# Substitutions in an antibody Fv modelled against the antitoxin RelB

The starting design is an antibody Fv that sits against a mostly helical surface of its target, the bacterial addiction module antitoxin RelB.

Target sequence: MGQKKVIAFALRYHPEVVERDIPALDPAIRKRIRRALELRLVTHPEKYGKPLRQSLSGLRKLRVGDWRVIYLIRGTEVWILRIGHRREVYQEASRPIPEES

Starting design: VH: QVQLVQSGAEVKKPGASVKVSCKGSGYTFTRYFIHWVRQAPGQRLEWIGEIYALSGVAYYNQKFKGRVTLTVDISASTAYMELSSLRSEDTAVYYCARSDAWWGDIDGLDVWGQGTLVTVSS VL: DVVMTQSPLSLPVTPGEPASISCRSSQSLLSSDGNNFLNWYLQKPGQSPQLLIYGASNRASGVPDRFSGSGSGTDFTLKISRVEAEDVGVYYCMQYQQRPLTFGQGTKVEIK

Predicted starting complex, target first:
Amino acid sequence: MGQKKVIAFALRYHPEVVERDIPALDPAIRKRIRRALELRLVTHPEKYGKPLRQSLSGLRKLRVGDWRVIYLIRGTEVWILRIGHRREVYQEASRPIPEES
Amino acid sequence: QVQLVQSGAEVKKPGASVKVSCKGSGYTFTRYFIHWVRQAPGQRLEWIGEIYALSGVAYYNQKFKGRVTLTVDISASTAYMELSSLRSEDTAVYYCARSDAWWGDIDGLDVWGQGTLVTVSS
Amino acid sequence: DVVMTQSPLSLPVTPGEPASISCRSSQSLLSSDGNNFLNWYLQKPGQSPQLLIYGASNRASGVPDRFSGSGSGTDFTLKISRVEAEDVGVYYCMQYQQRPLTFGQGTKVEIK
């Protein structure tokens, strides 16, 4: 069986994104950002997001209107590290990827 | 079956506080916000705020900020609303209702508690 | 805050006749993906509100097909094709696009 599978990236979420960033969003913005992650980052995370300027850590950003998603590509995983308004999202320290579970 | 069950009616004097409970059952409590909505006699429904059950982080209608505190007890699957410095205008039925806090927010406020009458009178 | 305006505020009906309730929002509730963040609720006498329609046009589970929702953006309509006696109560629209969540004034539907 030599059938080649299409690679889809698994979305992983920093605990602070789950506990703080997503719940802080208005419902309509939550849905808009979710759709953007599913349509763009699950299939082509290197295409739709841009590297953060001067970042050596491999951090990338996805623009969704006035909102930004900060993420990192690791193998077949995309780690969502921060979601926030463009005026605020860059002012906080980066969130490290936690050890597996 | 999904259910939200609230504590019983309360009678309070002006200046007092009231704490209403809302116990969820039949679903994953930590996946949902619990919202609080009140209805004064003959008035429209008024949103007070919401709390994310997993994190305990609350969001308030500015009209009530400073007088309302929302909390959760995950182990009891119960949310609480405390309203302080009560006035006669706070006489209302207070409802809890849930909404999906994760990416599956399709329905808004889909399940409501039975309501708790709070009467503020001198 | 998003202001929700319903009309009429009172709607006497004869059983078996249709009913129509309008809801208007002060800003568009339509998202870029075509969803409207507008729900309809029925509060029967002595009961808590119950969800009838979500996303402007989707019937909640267990809601009879005589209830339908339509509209988009700022103008929404709830229709009851044949009013039954059990449909009496106050109907509310609610927006859940953004905080604070806001409701219309309510439309009291009653027999006669």

Binder residues are marked HC (heavy chain) or LC (light chain), target residues carry no prefix, and numbering is sequential along each chain. All structures and effects on binding are computed rather than measured.

HC F33, HC Y52 and HC Y59 gather around target P23, while HC W102 and HC W103 in CDR-H3 cover a patch that includes Y13 and I22. The light chain's CDR-L3 follows the target backbone between P23 and A28, and CDR-L1 meets the basic residues K31 and R35. This design is the first baseline.

## HC F33->Q

HC F33->Q is predicted to impair binding. The CDR-H1 phenylalanine rests against P23, and with glutamine the complex cannot be modelled reliably. A flexible polar amide is probably a poor substitute for an aromatic face against proline. The baseline stays.

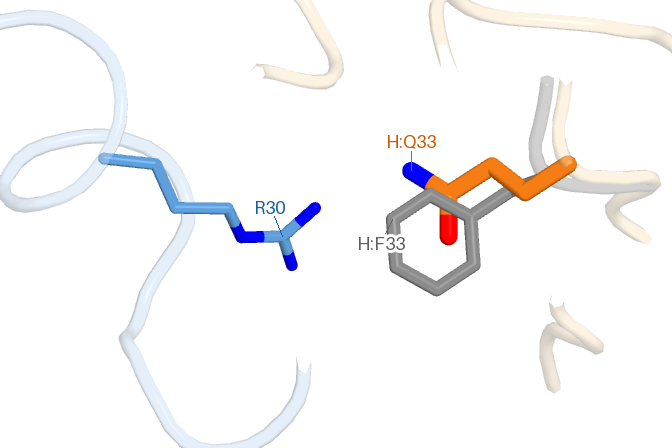
HC F33->Q near R30, with the old binder laid onto the new pose; old side chains are gray, new ones orange and target residues blue. In every panel, a dashed line is a polar contact in that particular model; the description keeps to bonds found in a majority of the models.

## HC Y52->E

Predicted affinity is lower with HC Y52->E. The CDR-H2 tyrosine lies against E19 and P23, whereas the candidate's placement is uncertain. Glutamate removes the ring and may be repelled by E19, and it is not kept.

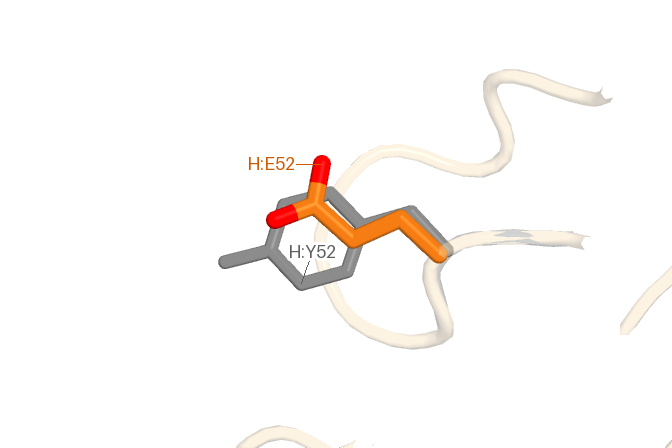
HC Y52->E, with the old binder laid onto the new pose and no target residue close enough to draw.

## HC Y52->D

HC Y52->D is also expected to hurt, so tyrosine stays. No dependable pose emerges to show what replaces the E19 and P23 contacts. Both acids fare poorly, which points to charge or lost aromatic packing more than side-chain length.

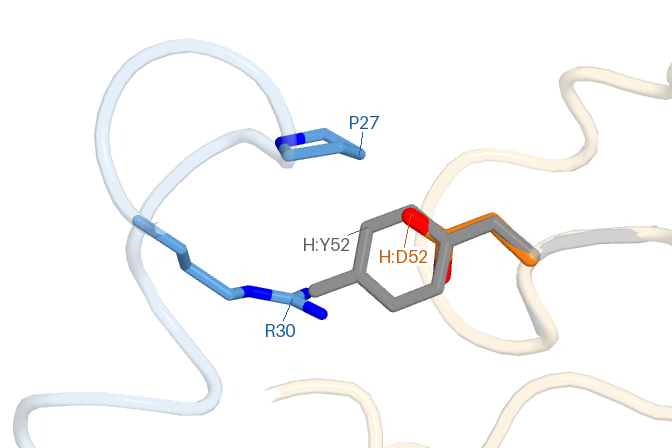
HC Y52->D near P27 and R30, with the old binder superimposed on the new pose.

## HC A101->L / LC R99->Y

The modelled interaction gets weaker with HC A101->L / LC R99->Y. In the baseline, HC A101 grazes I22 and R30, while LC R99 hydrogen-bonds to the backbone of P23 and A24. The candidate has no clear binding mode and is set aside. Crowding by leucine or loss of the arginine's bonds could be responsible.

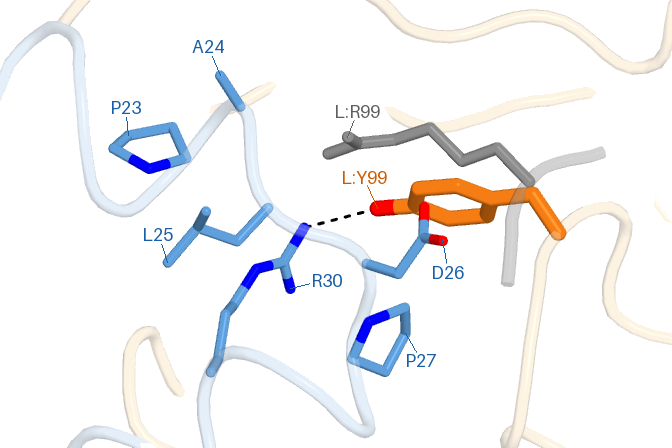
LC R99->Y with target residues P23 to P27 and R30.

## HC D105->Q / LC R99->S

HC D105->Q / LC R99->S is predicted to impair binding and is dropped. HC D105 has no consistent target contact, and serine is probably too short to reproduce the arginine's bonds. However, the new geometry is unreliable and the two effects cannot be separated.

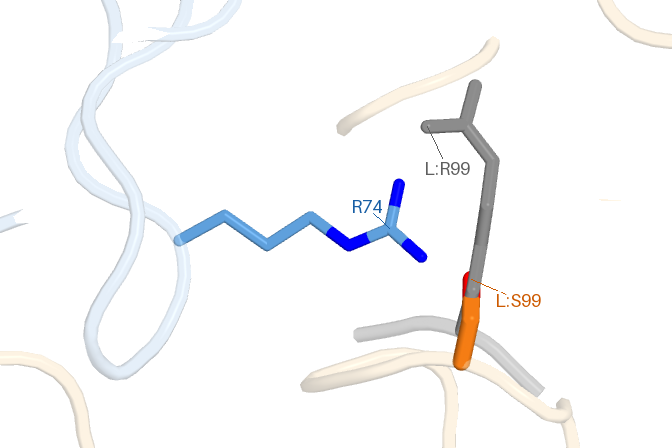
LC R99->S near R74, with the old binder laid onto the new pose.

## HC L54->Y

With HC L54->Y, predicted affinity falls and the baseline stands. The CDR-H2 leucine only brushes V18. A larger, rigid ring may fit poorly at this edge, although the candidate's pose is too uncertain to establish a cause.

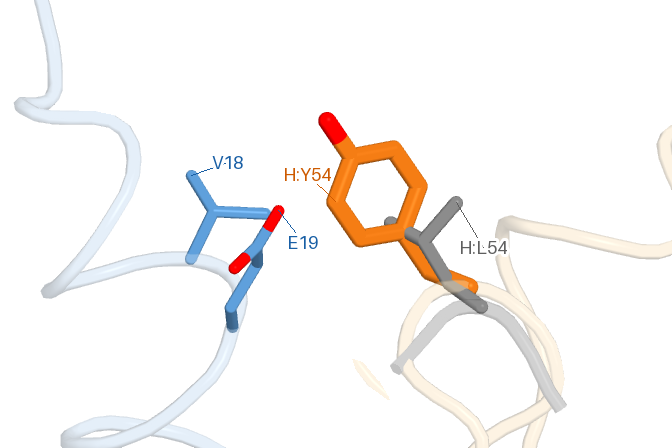
HC L54->Y beside V18 and E19.

## HC F33->S

HC F33->S weakens the modelled interaction and is not adopted. Serine offers little surface to replace the ring against P23, and the complex is poorly defined. As with glutamine, the result suggests that a polar side chain does not suit this site.

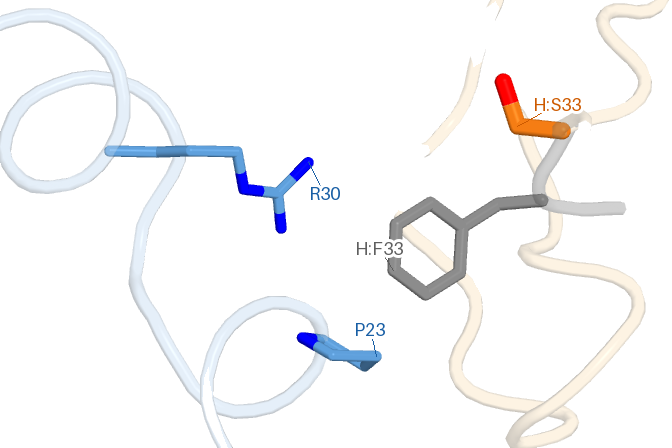
HC F33->S beside P23 and R30.

## LC F37->M / LC R99->D

LC F37->M / LC R99->D is expected to hurt, leaving the baseline unchanged. LC F37 contacts A28 and K31 in the baseline, but the candidate's contacts cannot be assigned. Aspartate removes the like charge near R30, yet its side chain cannot donate the arginine's hydrogen bonds, and methionine gives up a flat packing surface. Either loss may matter.

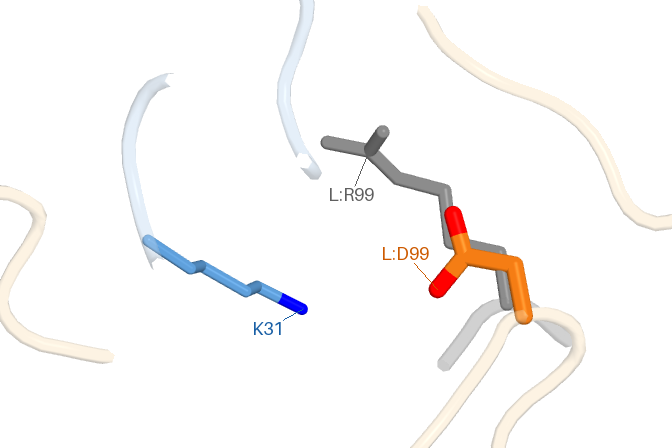
LC R99->D near K31, with the old binder superimposed on the new pose.

## HC W103->D / LC Q97->L

HC W103->D / LC Q97->L is predicted to improve binding and becomes the baseline. HC W103 hydrogen-bonds to Y13 and R34 and lies against I22, R30, I33 and R34, whereas the aspartate only skims R34. Neighbouring HC W102 takes over the Y13 bond and the R30 contact while leaving V18.

LC L97 keeps the backbone-to-backbone bond with A28 and adds packing against it. Elsewhere, HC Y59 gains a bond to the P23 backbone and LC N35 loses its bond to K31. One tryptophan appears sufficient for the Y13 patch, but neither substitution can be credited alone.

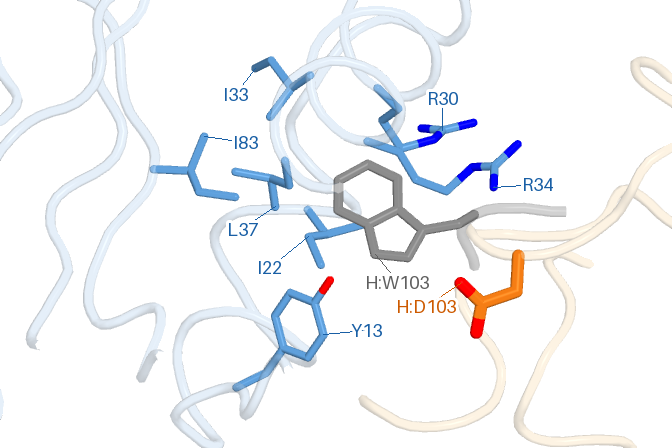
HC W103->D with Y13, I22, R30, I33, R34, L37 and I83.

## HC F33->I

Predicted affinity is far lower with HC F33->I, which is discarded. The phenylalanine now contacts both P23 and R30, while isoleucine yields no trustworthy pose. Hydrophobicity alone seems insufficient, perhaps because a flat ring suits proline and arginine better than a branched chain does.

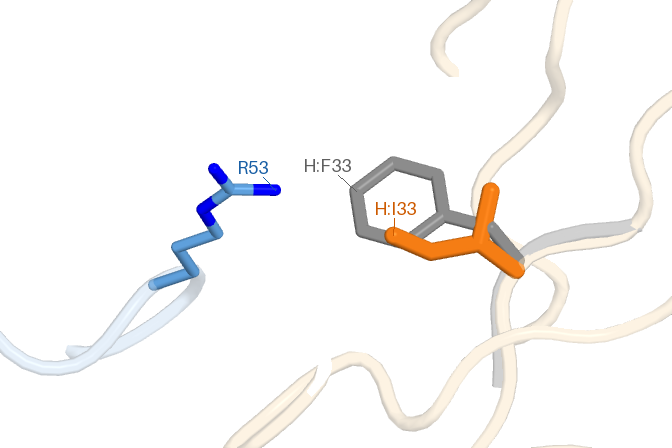
HC F33->I near R53, with the old binder laid onto the new pose.

## HC D100->E

The modelled interaction gets stronger with HC D100->E, which is carried forward. The substitution keeps the charge and lengthens this CDR-H3 side chain by one methylene. Neither residue touches the target consistently, so the contacts do not explain the gain.

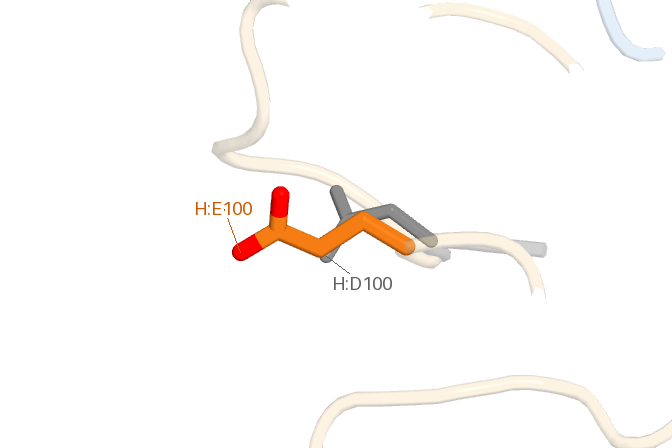
HC D100->E, with no target residue close enough to draw.

## LC R99->W

LC R99->W is predicted to impair binding, and arginine is retained. In the baseline it hydrogen-bonds to the backbone of P23 and L25. Tryptophan loses these bonds, keeps the main-chain bond to D26 and spreads across A24 to P27.

HC E50 gains a salt bridge with R30, HC V57 meets P23 and HC W102 reaches I83. However, HC Y59 loses its packing against P23 and its bonds to the P23 and A24 backbone. The added contacts apparently do not make up for the disrupted hydrogen-bond network.

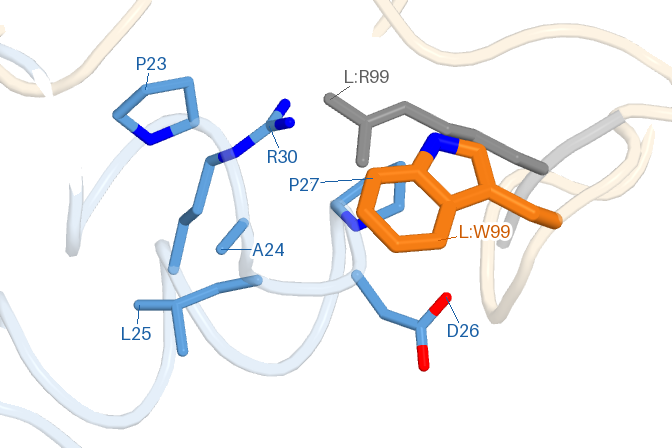
LC R99->W with target residues P23 to P27 and R30.

## LC Y96->R

LC Y96->R is expected to hurt substantially and is not kept. The CDR-L3 tyrosine leans on P27, and the arginine candidate cannot be placed with confidence. Losing the ring and adding positive charge near R30 are both plausible causes.

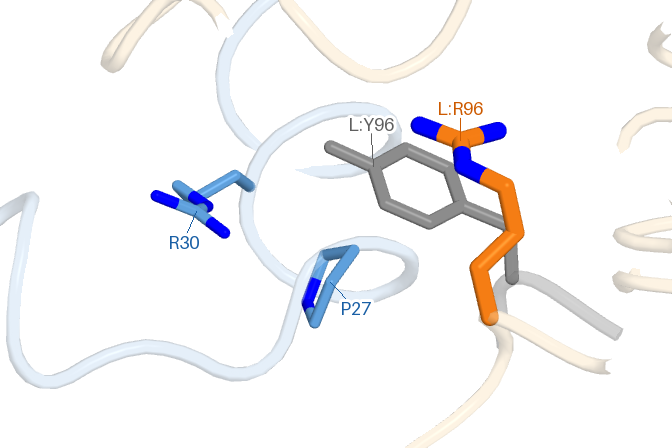
LC Y96->R beside P27 and R30.

## HC L54->I / HC W102->K

With HC L54->I / HC W102->K, the modelled interaction gets much weaker and the baseline holds. HC L54 lightly contacts V18 and E19. HC W102 covers Y13, I22, R30, I33 and R34, with hydrogen bonds to Y13 and, through its backbone, R34. Lysine near two arginines is the likelier problem, but the pose is uncertain and its effect is not isolated.

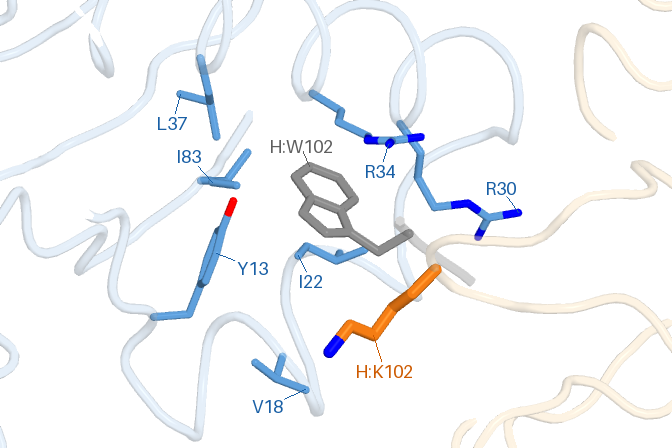
HC W102->K with Y13, V18, I22, R30, R34, L37 and I83.

## LC D33->S

LC D33->S sharply lowers predicted affinity, so aspartate stays. This CDR-L1 residue forms a salt bridge with R35 that neutral serine cannot make. The candidate has no well-defined pose, suggesting that the charge pair helps position this baseline.

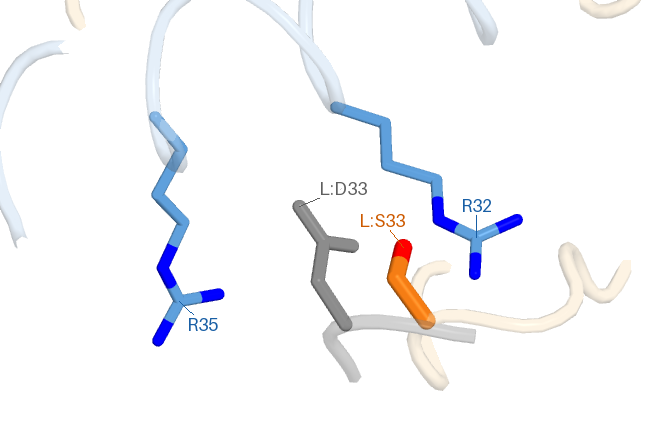
LC D33->S beside R32 and R35.

## HC W102->Y

HC W102->Y is predicted to impair binding severely and is dropped. The tryptophan spans the patch from Y13 to R34, while tyrosine gives no credible arrangement. Aromatic character alone seems inadequate, and the indole's larger surface and NH donor may both matter.

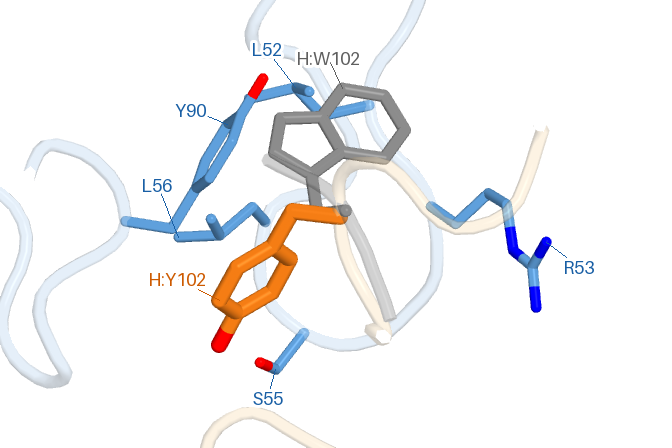
HC W102->Y near L52, R53, S55, L56 and Y90, with the old binder laid onto the new pose.

## LC L97->Y

Predicted affinity is higher with LC L97->Y, which joins the baseline. Like leucine, tyrosine rests against A28 and keeps the backbone bond to it. The only new contact is between HC W102 and L37, so the benefit may come from a subtle change in fit that the local contacts do not reveal.

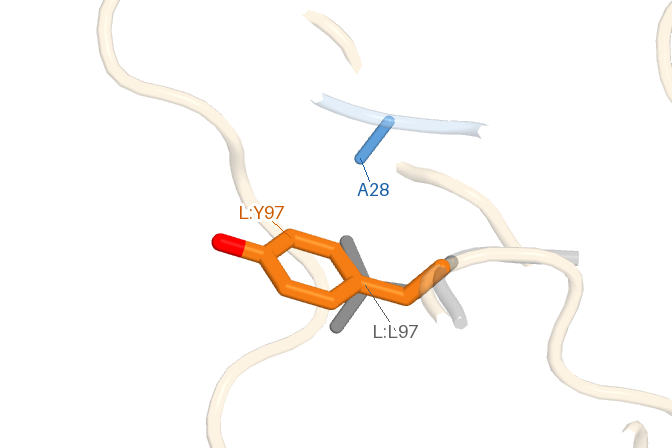
LC L97->Y beside A28.

## HC D100->E / HC W103->D / LC Q97->Y

The best design carries these three substitutions relative to the start. Its predicted binding is far stronger, and its interface is modelled with confidence.

Final design: VH: QVQLVQSGAEVKKPGASVKVSCKGSGYTFTRYFIHWVRQAPGQRLEWIGEIYALSGVAYYNQKFKGRVTLTVDISASTAYMELSSLRSEDTAVYYCARSEAWDGDIDGLDVWGQGTLVTVSS VL: DVVMTQSPLSLPVTPGEPASISCRSSQSLLSSDGNNFLNWYLQKPGQSPQLLIYGASNRASGVPDRFSGSGSGTDFTLKISRVEAEDVGVYYCMQYYQRPLTFGQGTKVEIK

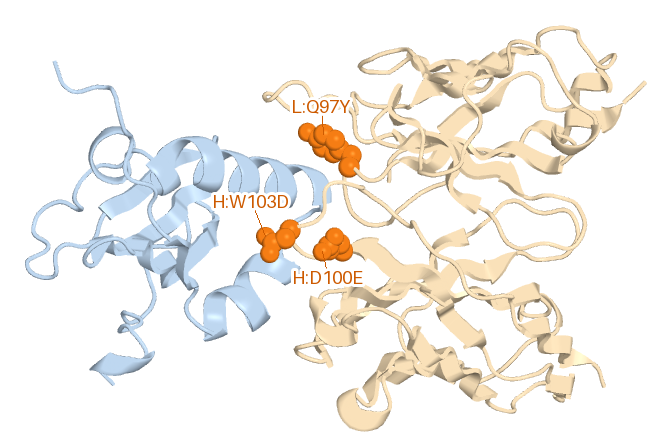
The whole final complex, with the target pale blue, the binder pale orange and the side chains that differ from the start as orange spheres.

## What this target wants from a binder

The predictions favor aromatic rings against the target's prolines: HC F33, HC Y52 and HC Y59 around P23, and LC Y96 on P27. They also favor tryptophan at HC 102, hydrogen-bonded to Y13 and covering I22, R30, I33, R34 and L37. Beside A28, tyrosine is the preferred residue among those tried at LC 97.

The exposed backbone from P23 to L25 suits hydrogen-bond donors, supplied by HC Y59 and by LC R99 despite the nearby charge of R30. The basic helix suits acidic and polar partners: in the final model, HC D107 pairs with K31 and LC S32 bonds to R32. Aspartate is also favored over serine at LC 33, although its R35 salt bridge is not among the final contacts.

The predictions argue against polar or branched replacements at HC 33, acids at HC 52, tyrosine at HC 54, arginine at LC 96 and a smaller ring at HC 102. They also disfavor trading the hydrogen bonds of LC R99 for extra packing.